# Mutating a minibinder against a cupin domain

The target is a cupin type-2 domain-containing protein from the Bacteroidota/Chlorobiota group, or possibly one domain of it: MKSFGASEEFLLDENQEWEKVGEGVQRKIMGYDDKIMLVKVKFDEGGIGYEHSHYHSQTTYVASGEFEFMIGGVTKTVKEGDSVYMPPHVPHGATCTKSGILIDVFSPIREDFMLK

The starting design is an 83-residue minibinder: MPLTEEEVERIAREILERLAEEYGDKAKTAREKQRYAYAVARAYLEAKGIEGDDATRVYHAYFMRFYEEFLTPSERREVAANI

Folding the sequences together gives this model.
């Protein structure tokens, strides 16, 4: 099975580059191996994390800002300090209502983020 | 009992063969190809009663091959989710 290896153990924020992944949405990969991946996603107000599903388990922590977060057809407002859990295959998405940062953790690695 | 790595790889290849047989000419866009890839894999694993960590291991092996074998580099970039 193909592997992307592992990231460095220390990922200092200033040394990682943002990648634009949508209007008002940028992403930084902040650590991984085959079993786990941590990502920061920065949203401007109005930015959309488009609805999708995937086989990976995911948790998301709201590091700052405010979001309308949909999971399995249920929408709630989440803000700094809140977290959410997406089981495998459950549709989910988010709209940023106050600029902020989501920290996403996946298990296993999101291979689609690694492909060039 | 957990699947062995050999079993995981074999099952991943079986699902890819089914994908090619069932949907080879039906998907026109990269997003359609990805949707069919998920649907075929999910149906196959459910029919075999493979779930939990074993299912996750098979999905991973399967999608690594799917992206490499069924999509061009441009298509891979197109289907990458933003979150």
């Amino acid at each position: 099975m193909k592997s992307f290896g592992a990231s460095e153990e220390f990922l200092l924020d200033e040394n990682q580059e943002w990648e634009k992944v949508g209007e008002g949405v940028q992403r930084k990969i902040m650590g991984y191996d085959d079993k786990i991946m941590l990502v920061k996603v920065k949203f401007d107000e109005g930015g959309i994390g488009y609805e999708h599903s995937h086989y990976h388990s995911q948790t998301t922590y709201v590091a700052s800002g405010e979001f309308e977060f949909m999971i399995g057809g249920v929408t709630k407002t989440v803000k700094e300090g809140d977290s959410v859990y997406m089981p495998p295959h459950v549709p989910h998405g988010a709209t940023c209502t106050k600029s902020g940062i989501l920290i996403d953790v996946f298990s296993p690695i999101r291979e689609d983020f690694m492909l060039k | 009992m957990p699947l062995t790595e050999e079993e995981v790889e074999r099952i991943a290849r079986e699902i890819l063969e089914r994908l090619a047989e069932e949907y080879g000419d039906k998907a026109k866009t990269a997003r359609e190809k990805q949707r069919y890839a998920y649907a075929v894999a999910r149906a196959y694993l459910e029919a075999k009663g493979i779930e939990g960590d074993d299912a996750t291991r098979v999905y991973h092996a399967y999608f690594m091959r799917f992206y490499e074998e069924f999509l061009t580099p441009s298509e891979r970039r197109e289907v990458a989710a933003n979150i």

The site spans the target's N-terminus, loops bearing His52, His54, Tyr55 and His89, strand residues including Arg27 and Asp104, and the stretch from Arg110 to Lys116. All structures and outcomes here are computed predictions, not measurements. Each round makes one binder mutation in the baseline, the best design so far.

## Round 1: Met64Asp

Q: Does Met64Asp improve or worsen predicted binding?

A: It worsens it greatly. Met64, in the binder's third helix, rests against target Lys2, Phe4 and Glu111. With aspartate, the binder cannot be placed reliably, probably because a short, charged side chain cannot replace methionine's nonpolar packing.

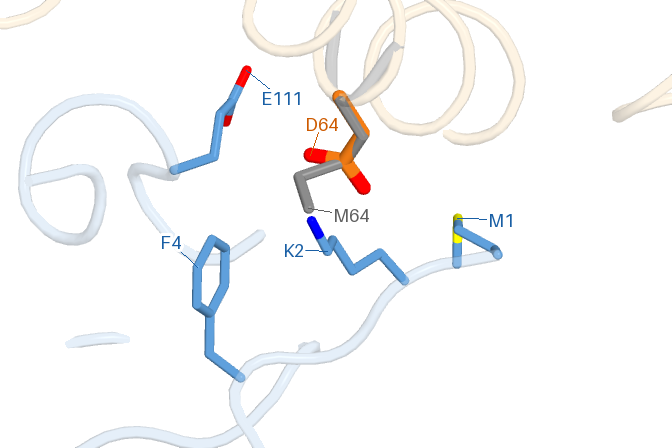
Met64Asp overlaid on the baseline pose, with the old side chain gray, the new orange, and target Met1, Lys2, Phe4 and Glu111 blue. Only one of the repeated predictions is pictured each time, with dashes for its possible hydrogen bonds; the description keeps to bonds found in a majority of the models.

## Round 2: Glu68Gln

Q: Is Glu68Gln deleterious to binding?

A: No, it is predicted to be neutral, and the baseline stays. The binder's third helix loses a salt bridge to target Lys2, and its His60 stops packing against target Tyr55. Neither contact seems essential.

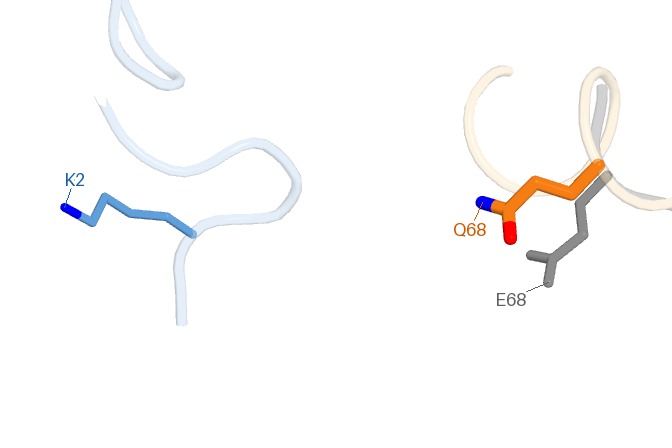
Glu68Gln beside target Lys2.

## Round 3: Ile83Ser

Q: Does Ile83Ser reduce binding?

A: No, it increases predicted binding and enters the baseline. At the binder's C-terminus, isoleucine lies against target Val41, Phe43 and Gly49, while its backbone hydrogen-bonds to target His52 and Arg110. Serine gives up that packing but keeps both bonds, adds backbone bonds to target His54 and His92, and bonds to target Asp104. A small polar residue may let the chain end settle among these polar groups.

Elsewhere, binder Arg31 meets target Tyr50, binder Tyr38 switches its hydrogen bond from target Tyr55 to His89, and binder His60 loses contact with target Tyr55.

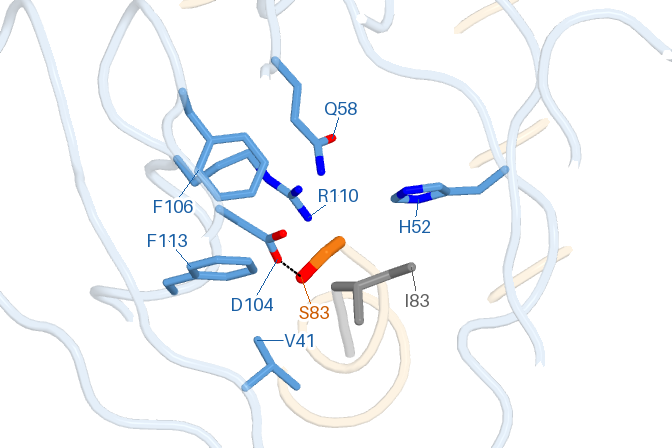
Ile83Ser among target Val41, His52, Asp104 and Arg110.

## Round 4: Glu5Asp

Q: Could Glu5Asp boost affinity?

A: No, predicted binding stays level, so the baseline stands. Glu5, in the binder's first helix, only grazes target Met1, and the shorter aspartate makes no lasting contact. There is apparently little to lose.

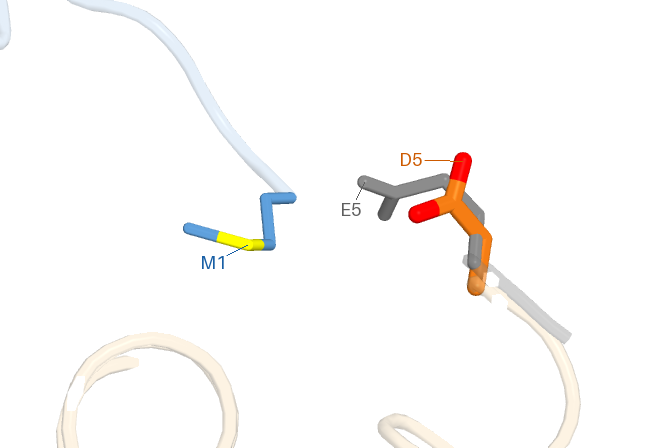
Glu5Asp near target Met1.

## Round 5: Tyr67His

Q: Is Tyr67His harmful or helpful?

A: Very harmful, the prediction suggests. Tyr67, in the binder's third helix, lies against target Glu111, Asp112 and Leu115. Histidine leaves no dependable bound arrangement, perhaps because its smaller, more polar ring cannot cover that surface.

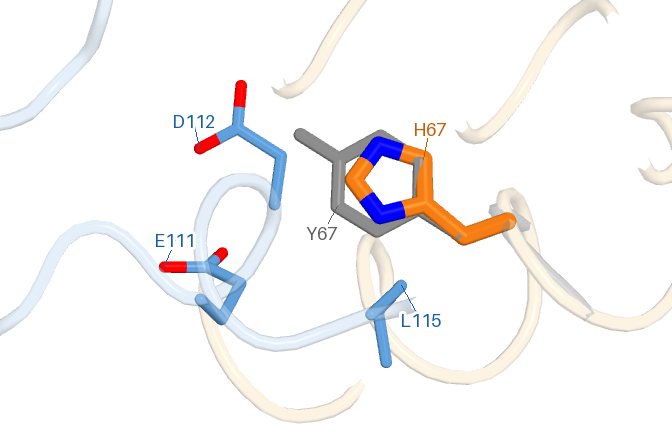
Tyr67His overlaid on the baseline pose, with target Glu111, Asp112 and Leu115.

## Round 6: Tyr67Asp

Q: Does Tyr67Asp improve or worsen binding?

A: It sharply worsens predicted binding, and the binder's placement is again uncertain. Aspartate removes the ring and would bring negative charge near target Glu111 and Asp112. Repulsion may contribute, but lost packing better accounts for both this result and histidine's.

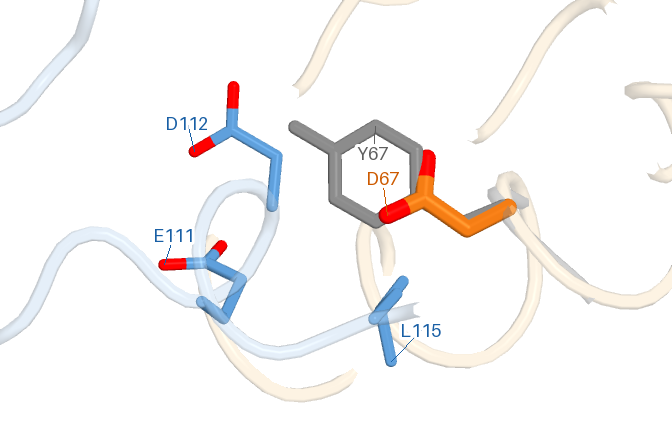
Tyr67Asp overlaid on the baseline pose, with target Glu111, Asp112 and Leu115.

## Round 7: Ser83Met

Q: Is Ser83Met deleterious to binding?

A: Yes, it is predicted to be deleterious. Methionine reaches target Phe43, Gly49, Phe69 and Ala94 but forfeits serine's hydrogen bonds. Nearby contacts rearrange, and binder Arg31 leaves target Tyr50. As with isoleucine, nonpolar packing seems worth less here than the polar network.

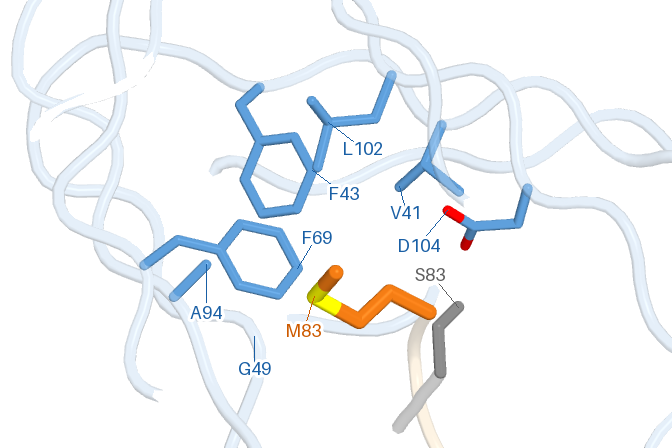
Ser83Met among target Phe43, Gly49, Phe69, Ala94 and Asp104.

## Round 8: Phe63Tyr

Q: Does Phe63Tyr reduce binding?

A: Yes, it reduces modelled binding. Either ring, projecting from the binder's third helix, sits against target Tyr55, so the contacts do not explain the cost of the added hydroxyl.

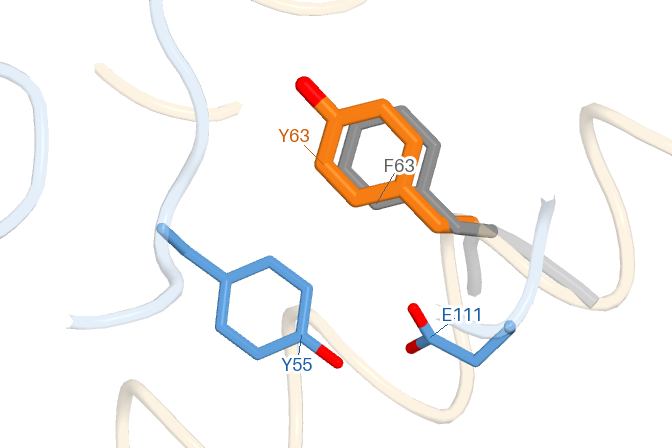
Phe63Tyr beside target Tyr55 and Glu111.

## Round 9: Asn82Glu

Q: Could Asn82Glu boost affinity?

A: No, binding is expected to stay level, and asparagine remains. In the binder's terminal loop, both residues touch target His52 and bond through their backbone to target Arg110. Glutamate also leans on target Tyr50 and hydrogen-bonds to its backbone, showing that extra contacts need not bring a gain.

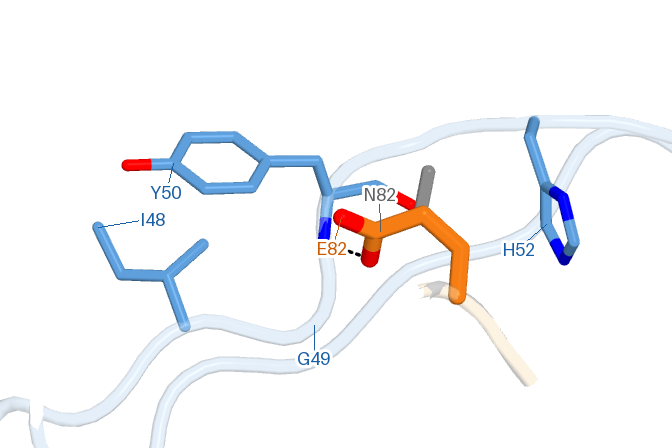
Asn82Glu beside target Ile48, Gly49, Tyr50 and His52.

## Round 10: Met64Lys

Q: Is Met64Lys harmful or helpful?

A: It is predicted to be severely harmful. Methionine's packing against target Lys2, Phe4 and Glu111 gives way to a complex with no trustworthy pose. Since both charges fail here, and lysine has ample length, methionine's nonpolar character probably matters.

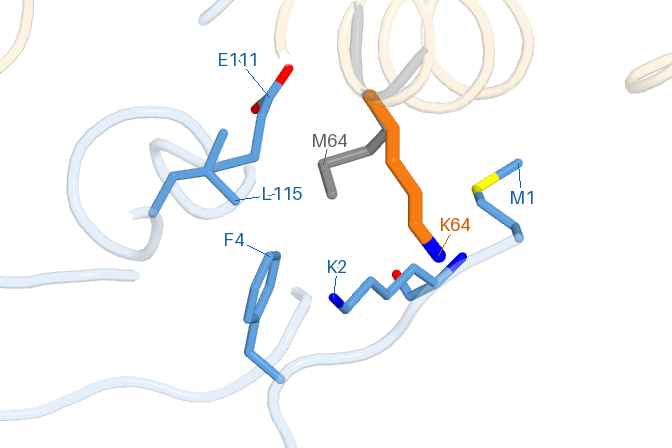
Met64Lys overlaid on the baseline pose, with target Lys2, Phe4, Glu111 and Leu115.

## Round 11: Val8Ile

Q: Does Val8Ile improve or worsen binding?

A: Neither; it looks neutral in the prediction and is not kept. Val8, in the binder's first helix, merely brushes target Met1, and isoleucine finds no consistent partner. The position appears peripheral to the interface.

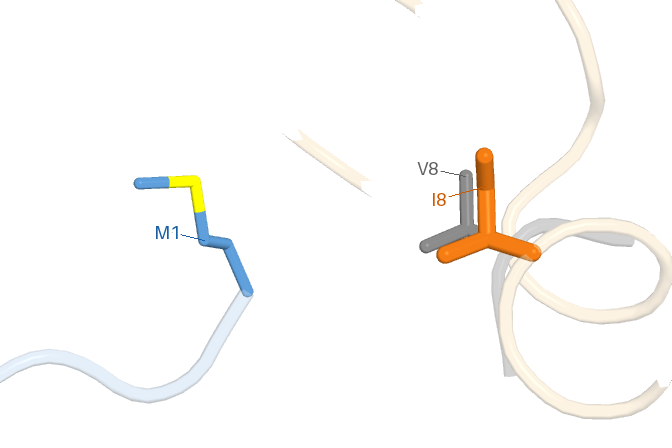
Val8Ile near target Met1.

## Round 12: Tyr38Phe

Q: Is Tyr38Phe deleterious to binding?

A: Yes, computed binding weakens. Tyr38, in the binder's second helix, contacts target Ser53, His54 and His89 and hydrogen-bonds to the last. Phenylalanine retains only the packing against that His89, suggesting that a polar tip helps engage these loops.

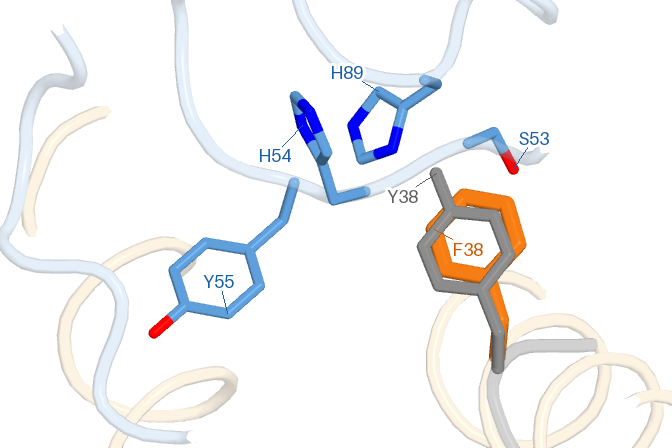
Tyr38Phe beside target Ser53, His54, Tyr55 and His89.

## Round 13: Tyr38Glu

Q: Does Tyr38Glu reduce binding?

A: No, it greatly increases predicted binding and joins Ser83 in the baseline. Glutamate keeps tyrosine's packing partners and hydrogen-bonds to both target Ser53 and His89. These loops seem to prefer hydrogen-bond acceptors to an aromatic ring.

Other gains may contribute: binder Tyr59 bonds to target His89, binder His60 meets target Glu111, and binder Asn82 bonds to the backbone of target Tyr50.

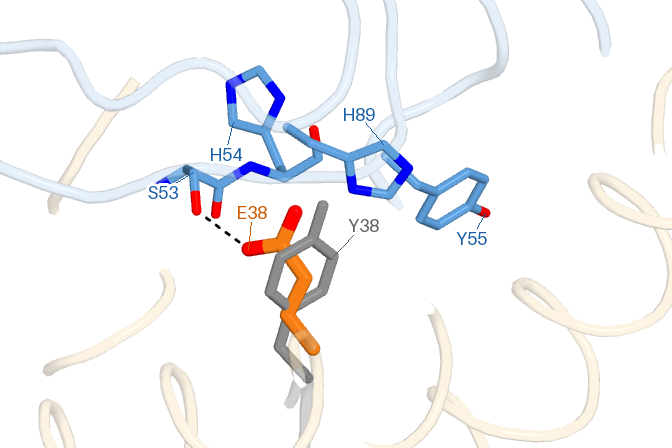
Tyr38Glu beside target Ser53, His54, Tyr55 and His89.

## Round 14: Ala80Ser

Q: Could Ala80Ser boost affinity?

A: No, it is expected to reduce binding. In the binder's fourth helix, both residues touch target Asp112 and bond through their backbone to target Arg27. The unchanged contacts leave the decline unexplained.

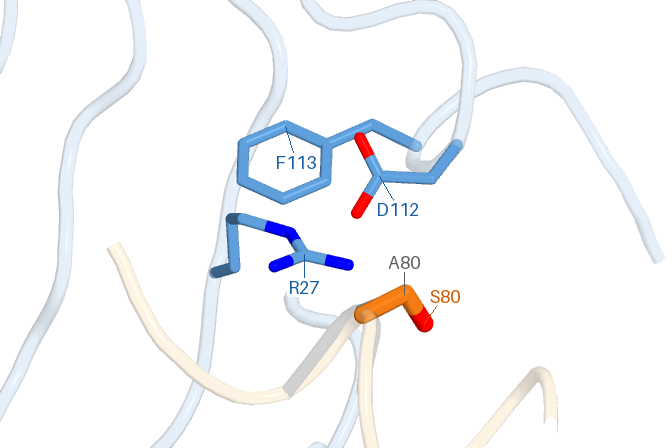
Ala80Ser beside target Arg27, Asp112 and Phe113.

## Round 15: Arg76Leu

Q: Is Arg76Leu harmful or helpful?

A: Helpful, the prediction suggests, and it is carried forward. Arginine, in the binder's fourth helix, has no stable hold on the target, whereas leucine nestles against target Asp112, Leu115 and Lys116. Its compact nonpolar side chain plausibly suits the carbon-rich parts of that patch.

Binder Met64 also gains target Leu115, binder Tyr67 contacts target Glu111, and the backbone of binder Ala81 bonds to target Arg27.

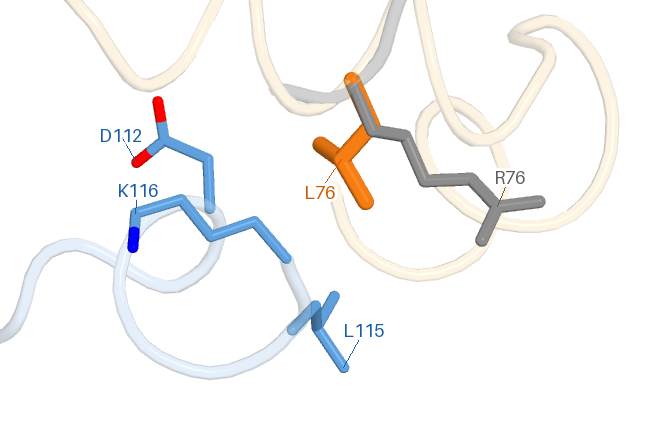
Arg76Leu beside target Asp112, Leu115 and Lys116.

## Round 16: Leu76Pro

Q: Does Leu76Pro improve or worsen binding?

A: It makes predicted binding much worse. Proline loses leucine's contacts and may distort the helix, since it lacks a backbone amide hydrogen. Although binder Ala80 picks up target Phe113, binder Glu38 loses its bond to target Ser53 and its packing against target His89, and binder Met64 leaves target Leu115.

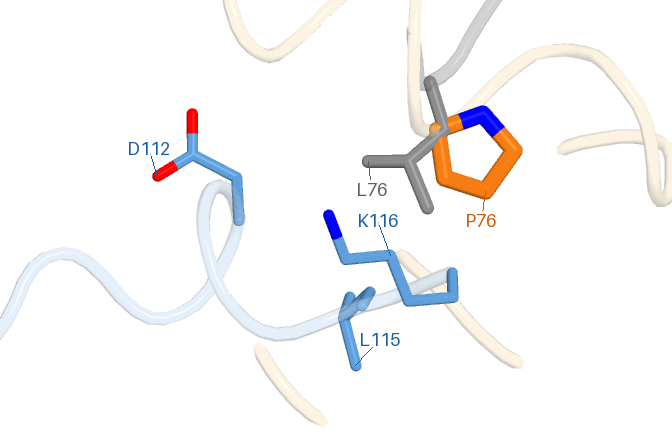
Leu76Pro beside target Asp112, Leu115 and Lys116.

## Round 17: Arg57His

Q: Is Arg57His deleterious to binding?

A: No, its computed effect is neutral, and arginine stays. Both side chains reach from the binder's third helix to target Met1, a contact that apparently tolerates either shape.

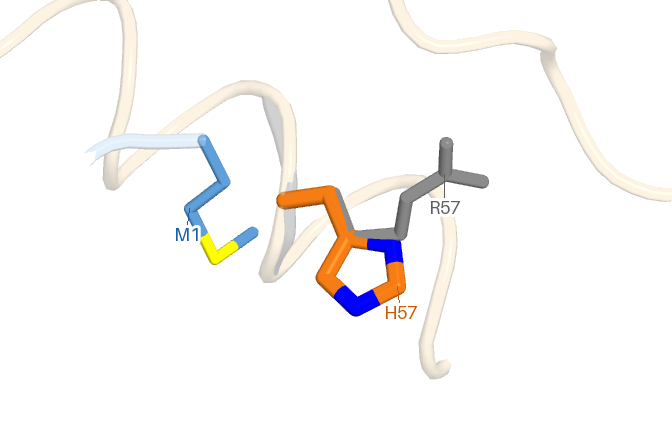
Arg57His beside target Met1.

## Round 18: Leu76Gln

Q: Does Leu76Gln reduce binding?

A: Yes, predicted binding falls. Of leucine's partners, glutamine only skims target Leu115. Binder Met64 also loses target Lys2 and Leu115, and binder Ala81 loses its bond to target Arg27. Like arginine, glutamine is probably too polar to pack well here.

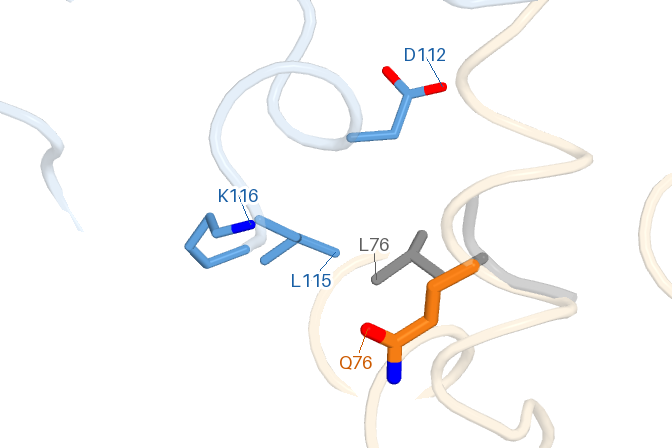
Leu76Gln beside target Asp112, Leu115 and Lys116.

## The final design

The best design comes from round 15, combines Tyr38Glu, Arg76Leu and Ile83Ser, and is predicted to bind far better than the start: MPLTEEEVERIAREILERLAEEYGDKAKTAREKQRYAEAVARAYLEAKGIEGDDATRVYHAYFMRFYEEFLTPSELREVAANS

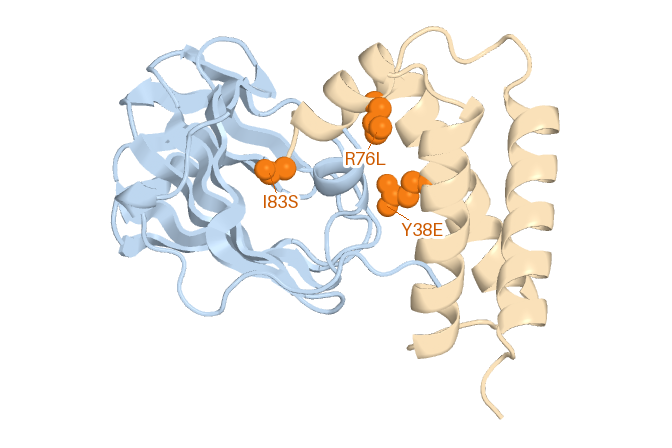
The final complex, with the target pale blue, the binder pale orange and side chains that differ from the start as orange spheres.

## What this target wants

The predictions favor polar binder residues where the target presents histidines. Glutamate at position 38 engages target Ser53 and His89. A small serine at position 83 bonds to target Asp104, while its backbone reaches target His52, His54, His92 and Arg110.

Around target Phe4 and the stretch from Glu111 to Lys116, they favor nonpolar or aromatic packing from binder Met64, Tyr67 and Leu76. They also prefer binder Phe63 and Ala80 to their hydroxyl-bearing counterparts. Binder positions 5, 8, 57, 68 and 82 tolerate the mutations tried, without benefit.

The binder changes to avoid most, by these predictions, are a charge at 64, histidine or aspartate at 67, and proline at 76. Glutamine at 76, phenylalanine at 38 and bulky nonpolar side chains at 83 are also disfavored.